Mutating an antibody Fv against a cofilin-2-like protein

The target is a cofilin-2-like protein from Syngnathinae, possibly a single domain of it: MAKIVQASGVAVDDEVINLFNDIKKHRKQKAAFFRLSDDKTKIIVDHCMKVMCDDADPFKSFKDMLPKDDCRFIVYDALFDTEDSKNREQMIFISWAPDTATVQKKMIHASSRENIKKLFGLTAEWQVNDLCEVQPEDLAERLSRDTVVCIDGKVLPGKCG

The starting antibody Fv, with each chain numbered sequentially, is: VH: QVQLVESGGGVVQPGRSLRLSCAASGFTFSDFAIHWVRQAPGKGLEWVAVIRYDEEFKYYTDSVKGRFTISRDNSKNTLYLQMNTLRAEDTAVYYCARLGHYDSYHEPKQTDVWGKGTTVTVSS VL: DIQMTQSPSSLSASVGDRVTITCRASQSIGIKLNWYQQKPGKAPKLLIYAADELQSGVPSRFSGSGSGTDFTLTISSLQPEDFATYYCQQKELKNNTFGGGTKVEIK

Structure prediction before any mutation:
């Protein structure tokens, strides 16, 4: 008899919160990735996936790290310019849940999302399910209601940086 | 504290020139576009000009094109408006302003800054 | 060049009244519209940006709505300090046109 897997939010490891606060305070890391533990009991830091502040193309590096068949929560520390202001900065909470991830992983990920977002206290949020959705233009729309012209030193397509 | 302070207004005859200055303090002036907005006595607000943070992008309302020049000196945190060939209809209070923007950052000190204005009167 | 048509040009109202001011752009400006309040002898004060975002420190009785060409500022319950002139403004790097203004007066 197949059991129906009931998704519920899981605990968040203290290391997740500590790393988030460190990035917020010191800004030495552009992106940090968090994943479901192998036993599916908590959200943990993915130490194999990170983008550091000296990365030449942080958005591309972040996108290239997204696993094809697994879920991640990400915090991304975006530096951006708008058409009338420079050096704007915002941390954004990103939820990666690709269609090719298992139903169980996606259900636990979805049920855990609001709790971890609240623990970070982030207002900017981006939910993505497919690599085609992961474009700088889409990030720009989550960063500002003004016209964003540049993210992390890269001029957006069709903009004057 | 975040502040913009205009100066250089006065009474001048038509056809003459006047230069307005706007001193900025309390924020990173070189990060922002800054505007001139004017208001004739008893009338509404009229946007006059803007200069972007990199000094290469300048835009003007049609009625002042060719007569007014906006400029900035980021090393002195100062905005300028050179007004040539003044006309009676240029009579107004002139404000410098960092106008509101659609940034998702909610920093009240960073989103809207106006000076108190400087008065220009063009009359014979 | 974008024309911003604001109506009414003036209105009389009593404390507690619901006040609605409209602004129409001559072509679509998306959500790039601000609302300002100005009292006599004072510089304008930003109330609403991006059509519907309340500026920090502005009372919740103020609200904005609309997109494209038609925008509305609403004061849900007018207070004595709200008697002022209100302006809409398209805000874009190249064009920053104000509406003609709406004077809200005590009835």
């Amino acid at each position: 008899m197949a059991k129906i897997v009931q998704a519920s939010g899981v605990a968040v490891d203290d290391e997740v919160i500590n790393l988030f606060n460190d990035i917020k305070k010191h800004r030495k890391q552009k992106a940090a990735f968090f994943r479901l533990s192998d036993d599916k009991t908590k959200i943990i830091v993915d130490h194999c996936m990170k983008v550091m502040c000296d990365d030449a193309d942080p958005f591309k590096s972040f996108k290239d790290m997204l696993p094809k068949d697994d879920c991640r929560f990400i915090v991304y520390d975006a530096l951006f310019d708008t058409e009338d202001s420079k050096n704007r900065e915002q941390m954004i909470f990103i939820s990666w849940a690709p269609d090719t991830a298992t139903v169980q992983k996606k259900m636990i990920h979805a049920s855990s999302r609001e709790n971890i977002k609240k623990l970070f206290g982030l207002t900017a949020e981006w939910q993505v399910n497919d690599l085609c959705e992961v474009q700088p233009e889409d990030l720009a729309e989550r960063l500002s209601r003004d016209t964003v012209v540049c993210i992390d030193g890269k001029v957006l397509p069709g903009k004057c940086g | 504290q975040v502040q913009l302070v205009e100066s250089g207004g006065g009474v001048v005859q038509p056809g003459r020139s006047l230069r307005l200055s706007c001193a900025a303090s309390g924020f990173t002036f070189s990060d922002f576009a800054i505007h001139w907005v004017r208001q004739a006595p008893g009338k509404g607000l009229e946007w006059v000009a803007v200069i972007r943070y990199d000094e290469e992008f300048k835009y003007y309302t049609d009625s002042v094109k060719g007569r007014f020049t906006i400029s900035r000196d980021n090393s002195k945190n100062t905005l300028y408006l050179q007004m040539n060939t003044l006309r009676a209809e240029d009579t107004a209070v002139y404000y410098c302003a960092r106008l509101g923007h659609y940034d998702s950052y909610h920093e009240p000190k960073q989103t809207d800054v106006w000076g108190k204005g400087t008065t220009v009167t063009v009359s014979s | 060049d974008i024309q911003m048509t604001q109506s009414p040009s003036s209105l009389s109202a009593s404390v507690g009244d619901r006040v609605t001011i409209t602004c129409r752009a001559s072509q679509s400006i998306g959500i790039k519209l601000n609302w300002y309040q100005q009292k006599p002898g004072k510089a304008p004060k930003l109330l609403i940006y991006a059509a519907d975002e309340l500026q920090s420190g502005v009372p919740s009785r103020f609200s904005g709505s609309g997109s494209g060409t038609d925008f509305t500022l609403t004061i849900s319950s007018l207070q004595p300090e709200d008697f002022a002139t209100y302006y809409c403004q398209q805000k874009e790097l190249k064009n920053n046109t104000f509406g003609g203004g709406t004077k809200v007066e005590i009835k």

Every structure described here is a computer model of the complex, and every binding outcome is a prediction from such models rather than a measurement.

The first candidate changes E to S at light-chain position 92, in CDR-L3. Predicted affinity increases, and this becomes the parent sequence. Both side chains only graze target E83. Elsewhere, heavy-chain F32, Y105 and H106 gain contact with target R88, M91 and R27, respectively, while heavy-chain Y53 loses a hydrogen bond to the backbone of target T82. Removing a negative charge beside E83 may help, as may the smaller size of serine.

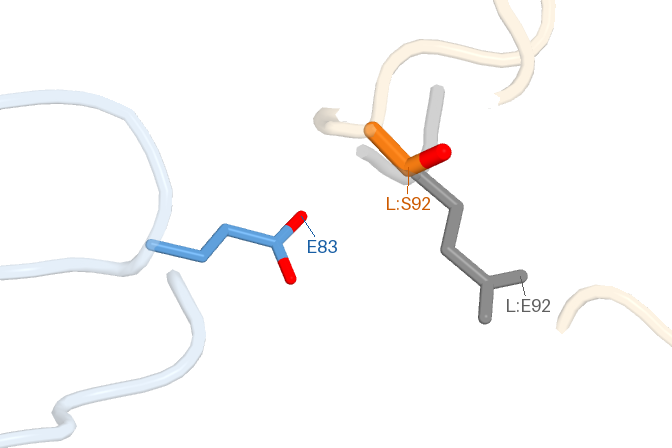
E to S at light-chain position 92 is shown beside target E83, with the old side chain gray, the new one orange and the target blue. Only one of the repeated predictions is pictured each time, with dashes for its possible hydrogen bonds; the discussion ignores those that don't recur across predictions.

Q to W at heavy-chain position 110, in CDR-H3, scores below the parent sequence. The glutamine has no lasting contact with the target, whereas tryptophan lies against target S85, N87 and R88. However, heavy-chain F32 leaves target R88, and heavy-chain Y102 loses its hydrogen bond and packing with target D84. The bulky ring may displace more than it contributes.

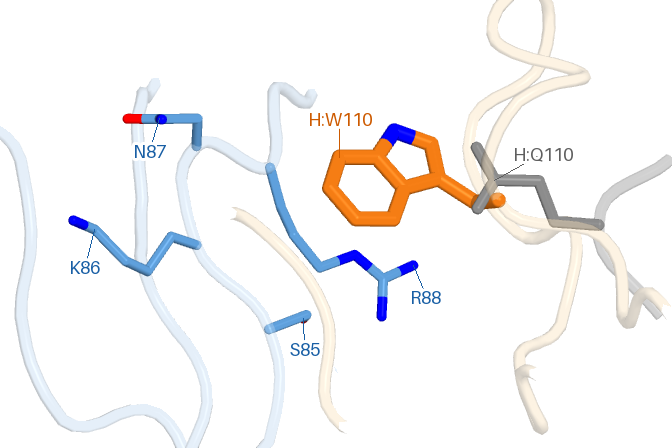
Q to W at heavy-chain position 110 is shown with target S85, K86, N87 and R88.

G to A at heavy-chain position 100, also in CDR-H3, is predicted to be severely damaging. Neither residue holds a contact with the target, yet the binding pose moves. Heavy-chain Y102 trades target D84 for a backbone hydrogen bond to target S144, and heavy-chain F32 loses target R88. Glycine allows backbone shapes that alanine disfavors, so the added methyl group may fit poorly in the loop as it stands.

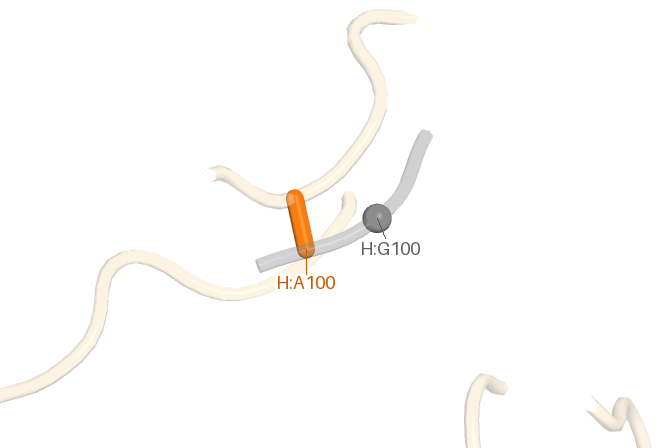
G to A at heavy-chain position 100 is shown, with no target residue near enough to draw.

The next candidate pairs R to Y at heavy-chain position 52, in CDR-H2, with I to V at light-chain position 31, in CDR-L1. Predicted affinity decreases sharply. Tyrosine rests against target E83 and D84, which arginine only brushes, while valine, like isoleucine, hardly reaches target R145. Light-chain L93 loses its contact with target E83. The new ring may compete with that leucine, but the effects of the two mutations cannot be separated.

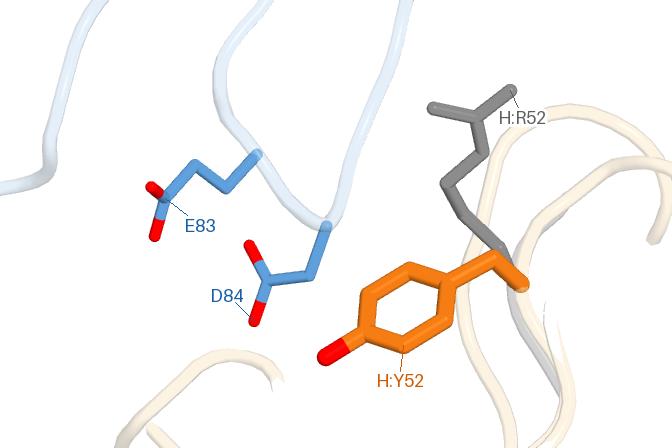
R to Y at heavy-chain position 52 is shown with target E83 and D84.

Combining H to Y at heavy-chain position 106, in CDR-H3, with I to F at light-chain position 31 gives a candidate that scores far below the parent sequence. The histidine sits against target R27 and E89, but in a shifted pose the tyrosine meets target M91, I92, L122 and A124. The phenylalanine makes fuller contact with target R145, while heavy-chain Y102 loses target D84 and S85. An aromatic ring suits a hydrophobic patch, but the new packing apparently does not repay the rearrangement.

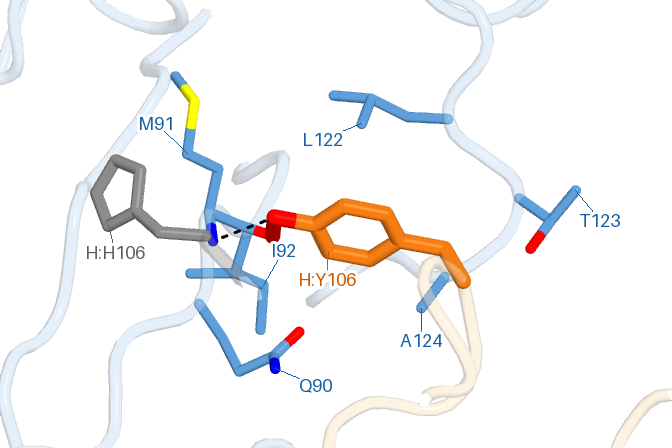
H to Y at heavy-chain position 106 is shown with target Q90 to I92 and L122 to A124, the old binder overlaid on the new pose.

P to K at heavy-chain position 108, in CDR-H3, is predicted to be tolerated, scoring about level with the parent sequence, and is not carried forward. Neither residue engages the target steadily. The pose changes nonetheless: heavy-chain Y102 gives up target D84 and S85 for R88 and S144, and heavy-chain H101 also reaches target R88. These gains and losses may roughly cancel.

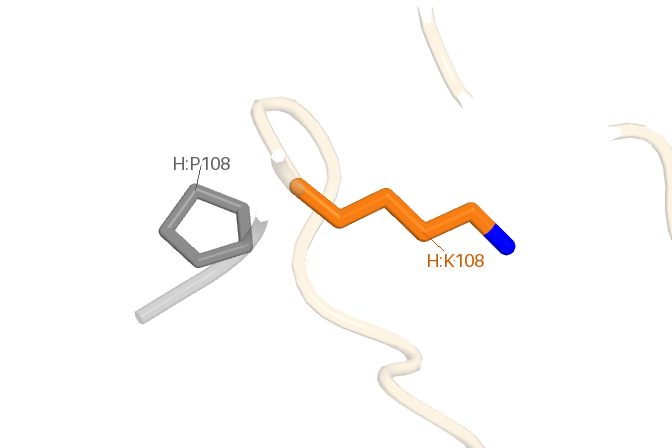
P to K at heavy-chain position 108 is shown, with no target residue within drawing range.

With L to Y at light-chain position 93, in CDR-L3, predicted affinity decreases greatly. Leucine lies against target E83, whereas tyrosine finds no stable partner. Heavy-chain R52 now contacts E83 and heavy-chain Y53 regains its bond to target T82, evidently without compensating. Glutamate has a short nonpolar stem behind its charge, and leucine may fit against it better than a large, rigid ring does.

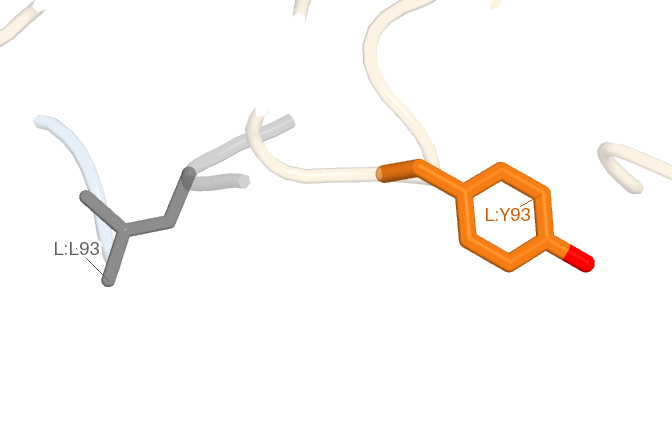
L to Y at light-chain position 93 is shown with the old binder overlaid on the new pose and no target residue close enough to draw.

S to R at light-chain position 92 is predicted to be strongly damaging. Serine's marginal contact with target E83 disappears, and arginine forms no salt bridge despite its opposite charge. Target E83 instead switches its salt bridge from light-chain K32 to light-chain K94, and heavy-chain Y102 loses its hydrogen bond to target D84. Since serine outscores both glutamate and arginine, being small and neutral probably matters more here than complementing the nearby charge.

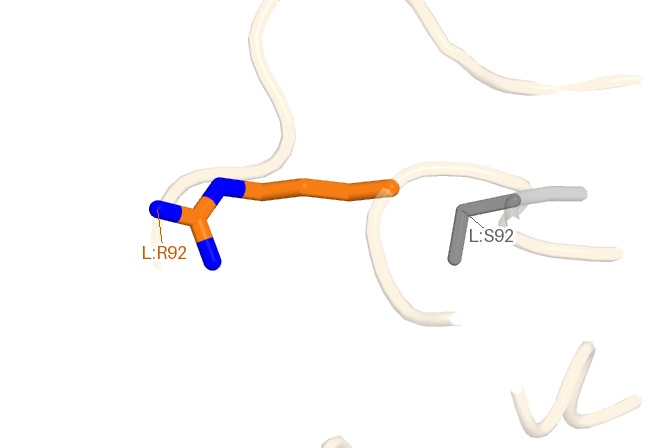
S to R at light-chain position 92 is shown with the old binder overlaid on the new pose and no target residue in range.

Another candidate carries D to F at heavy-chain position 31, in CDR-H1, and Y to F at heavy-chain position 53, in CDR-H2. It scores below the parent sequence. Position 31 keeps its backbone hydrogen bond with target K86 and its packing, but phenylalanine cannot replace aspartate's hydrogen bond to target N87. Position 53 still covers target D84, S85 and K86. The missing bond is a plausible cost, although neither mutation is tested alone and heavy-chain Y102 also loses target D84.

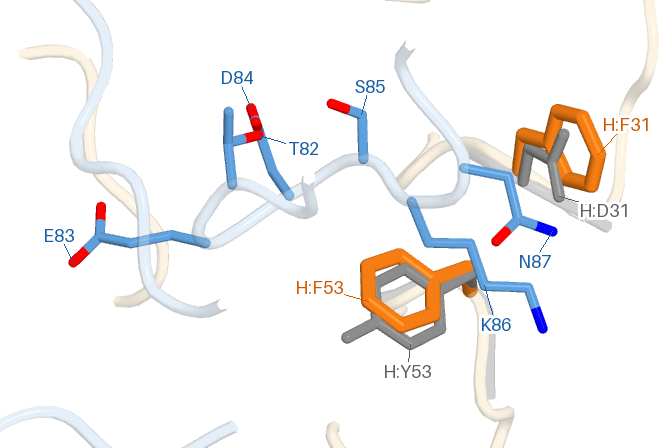
D to F at heavy-chain position 31 and Y to F at heavy-chain position 53 are shown with target T82 through N87.

Y to P at heavy-chain position 102, in CDR-H3, comes together with A to V at light-chain position 50, in CDR-L2. Predicted affinity decreases. Tyrosine hydrogen-bonds to target D84 and leans on D84 and S85, and proline keeps none of this. Valine contacts target R145 as alanine does. The pose shifts, and heavy-chain H106 leaves target R27 and E89. Losing the tyrosine and constraining the backbone may explain the result, though valine could contribute.

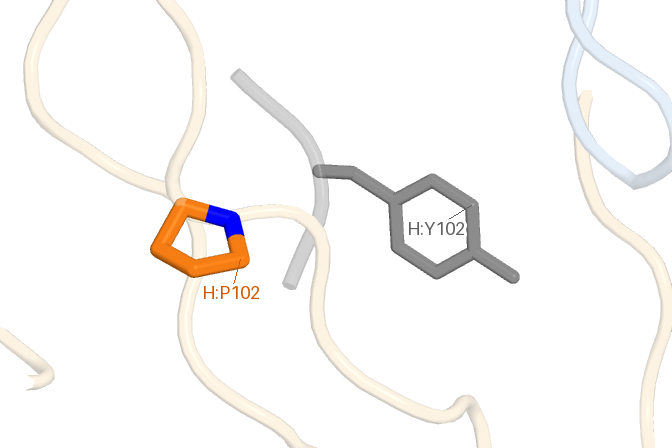
Y to P at heavy-chain position 102 is shown with the old binder overlaid on the new pose and no target residue near enough to draw.

In the light chain, I to V at position 31 with L to S at position 93 is predicted to be damaging. Valine remains at the fringe of target R145, while serine loses leucine's contact with target E83. The salt bridge from light-chain K32 to E83 also goes. Heavy-chain R52 and F57 pick up target C160, which seemingly does not make up for these losses.

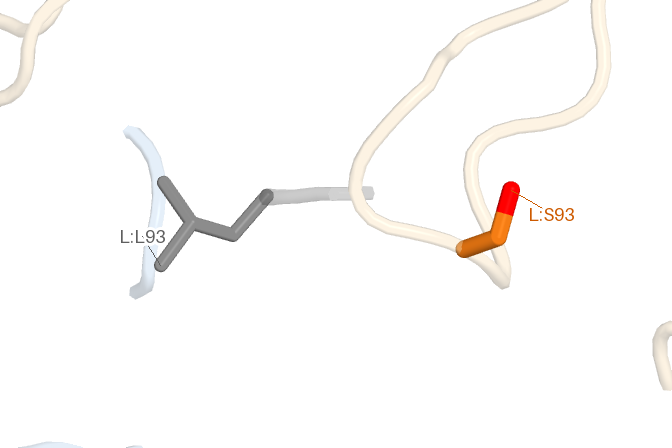
L to S at light-chain position 93 is shown with the old binder overlaid on the new pose and no target residue in range.

The same L to S at light-chain position 93, now with I to Y at light-chain position 31, scores below the parent sequence. Tyrosine settles against target R145, but serine again fails to hold target E83. The pose moves, and heavy-chain D31 loses packing with target N87. The shared serine suggests that shortening position 93 is costly, although no candidate isolates that change.

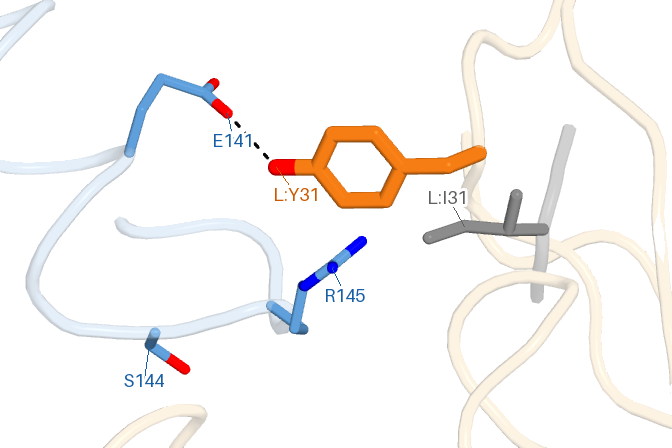
I to Y at light-chain position 31 is shown with target E141, S144 and R145.

Within CDR-H3, G to A at heavy-chain position 100 is now paired with T to N at heavy-chain position 111. The pair is predicted to be advantageous and joins light-chain S92 in the parent sequence. Neither position has a stable target contact before or after. Instead, heavy-chain H101 meets target R88 as heavy-chain F32 leaves it, and heavy-chain Y102 exchanges target D84 for packing and a backbone-to-backbone hydrogen bond with target R145. Alanine alone scores far lower in the same background, so asparagine makes the difference, perhaps by letting the loop adopt a shape that accommodates alanine. Whether asparagine would help alone is untested.

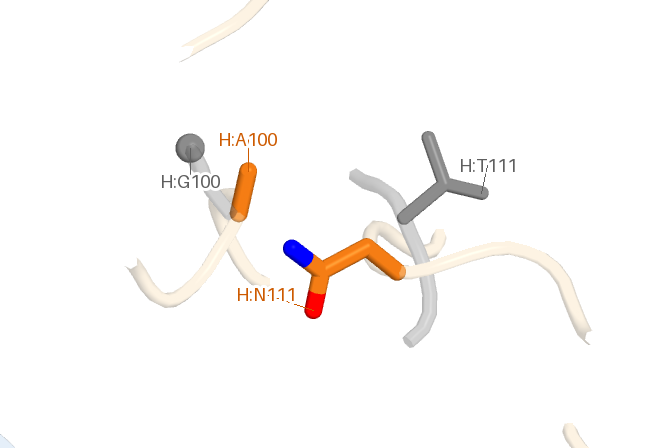
G to A at heavy-chain position 100 and T to N at heavy-chain position 111 are shown, with no target residue close enough to draw.

H to G at heavy-chain position 106 decreases predicted affinity relative to this new parent sequence. The histidine now has no persistent target contact, and glycine only skims target T123. The losses lie elsewhere: heavy-chain Y102 and light-chain I31 stop packing against target R145, and heavy-chain Y105 against target Q90. Glycine may loosen a loop whose shape histidine helps to maintain.

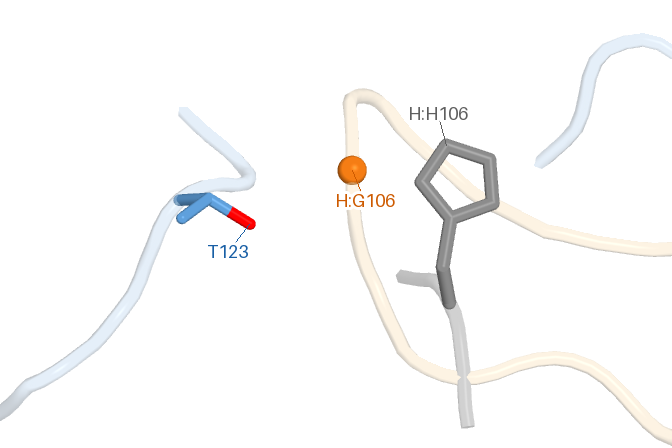
H to G at heavy-chain position 106 is shown with target T123, the old binder overlaid on the new pose.

The best design overall carries E to S at light-chain position 92, G to A at heavy-chain position 100 and T to N at heavy-chain position 111. It scores far above the starting design, and its interface is modeled with moderate confidence.

Its sequence is: VH: QVQLVESGGGVVQPGRSLRLSCAASGFTFSDFAIHWVRQAPGKGLEWVAVIRYDEEFKYYTDSVKGRFTISRDNSKNTLYLQMNTLRAEDTAVYYCARLAHYDSYHEPKQNDVWGKGTTVTVSS VL: DIQMTQSPSSLSASVGDRVTITCRASQSIGIKLNWYQQKPGKAPKLLIYAADELQSGVPSRFSGSGSGTDFTLTISSLQPEDFATYYCQQKSLKNNTFGGGTKVEIK

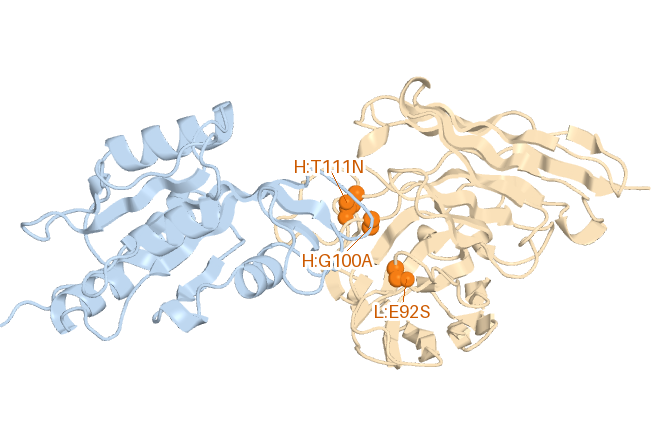
The final complex is shown with the target pale blue, the binder pale orange and the side chains that differ from the start as orange spheres.

The predictions favor a binder that grips the target from E83 to Q90 and from R142 to T147. On the first stretch, heavy-chain D31 and A33 form backbone hydrogen bonds with target K86 and D84, and D31 also bonds to target N87. The rings of heavy-chain F32, Y53, H101 and Y105 supply packing, and light-chain L93 covers target E83 and D84. On the second, heavy-chain Y102 and S104 provide hydrogen bonds, largely involving backbone atoms, while the aliphatic light-chain I31 and A50 contact target R145. Charges are matched as well: heavy-chain D103 pairs with target R88, light-chain D52 and E53 with target R145, light-chain K32 with target E83, and light-chain K91 with target D84 and D146.

Among the residues tried, the models prefer a small neutral one at light-chain position 92, leucine at light-chain position 93, histidine at heavy-chain position 106, and heavy-chain A100 only alongside N111. They disfavor long charged side chains at light-chain position 92, and every candidate that introduces an aromatic residue scores lower, even when the ring gains contacts. What they reward is keeping the polar anchors while making modest changes at positions that scarcely touch the target but appear to shape the loops that do.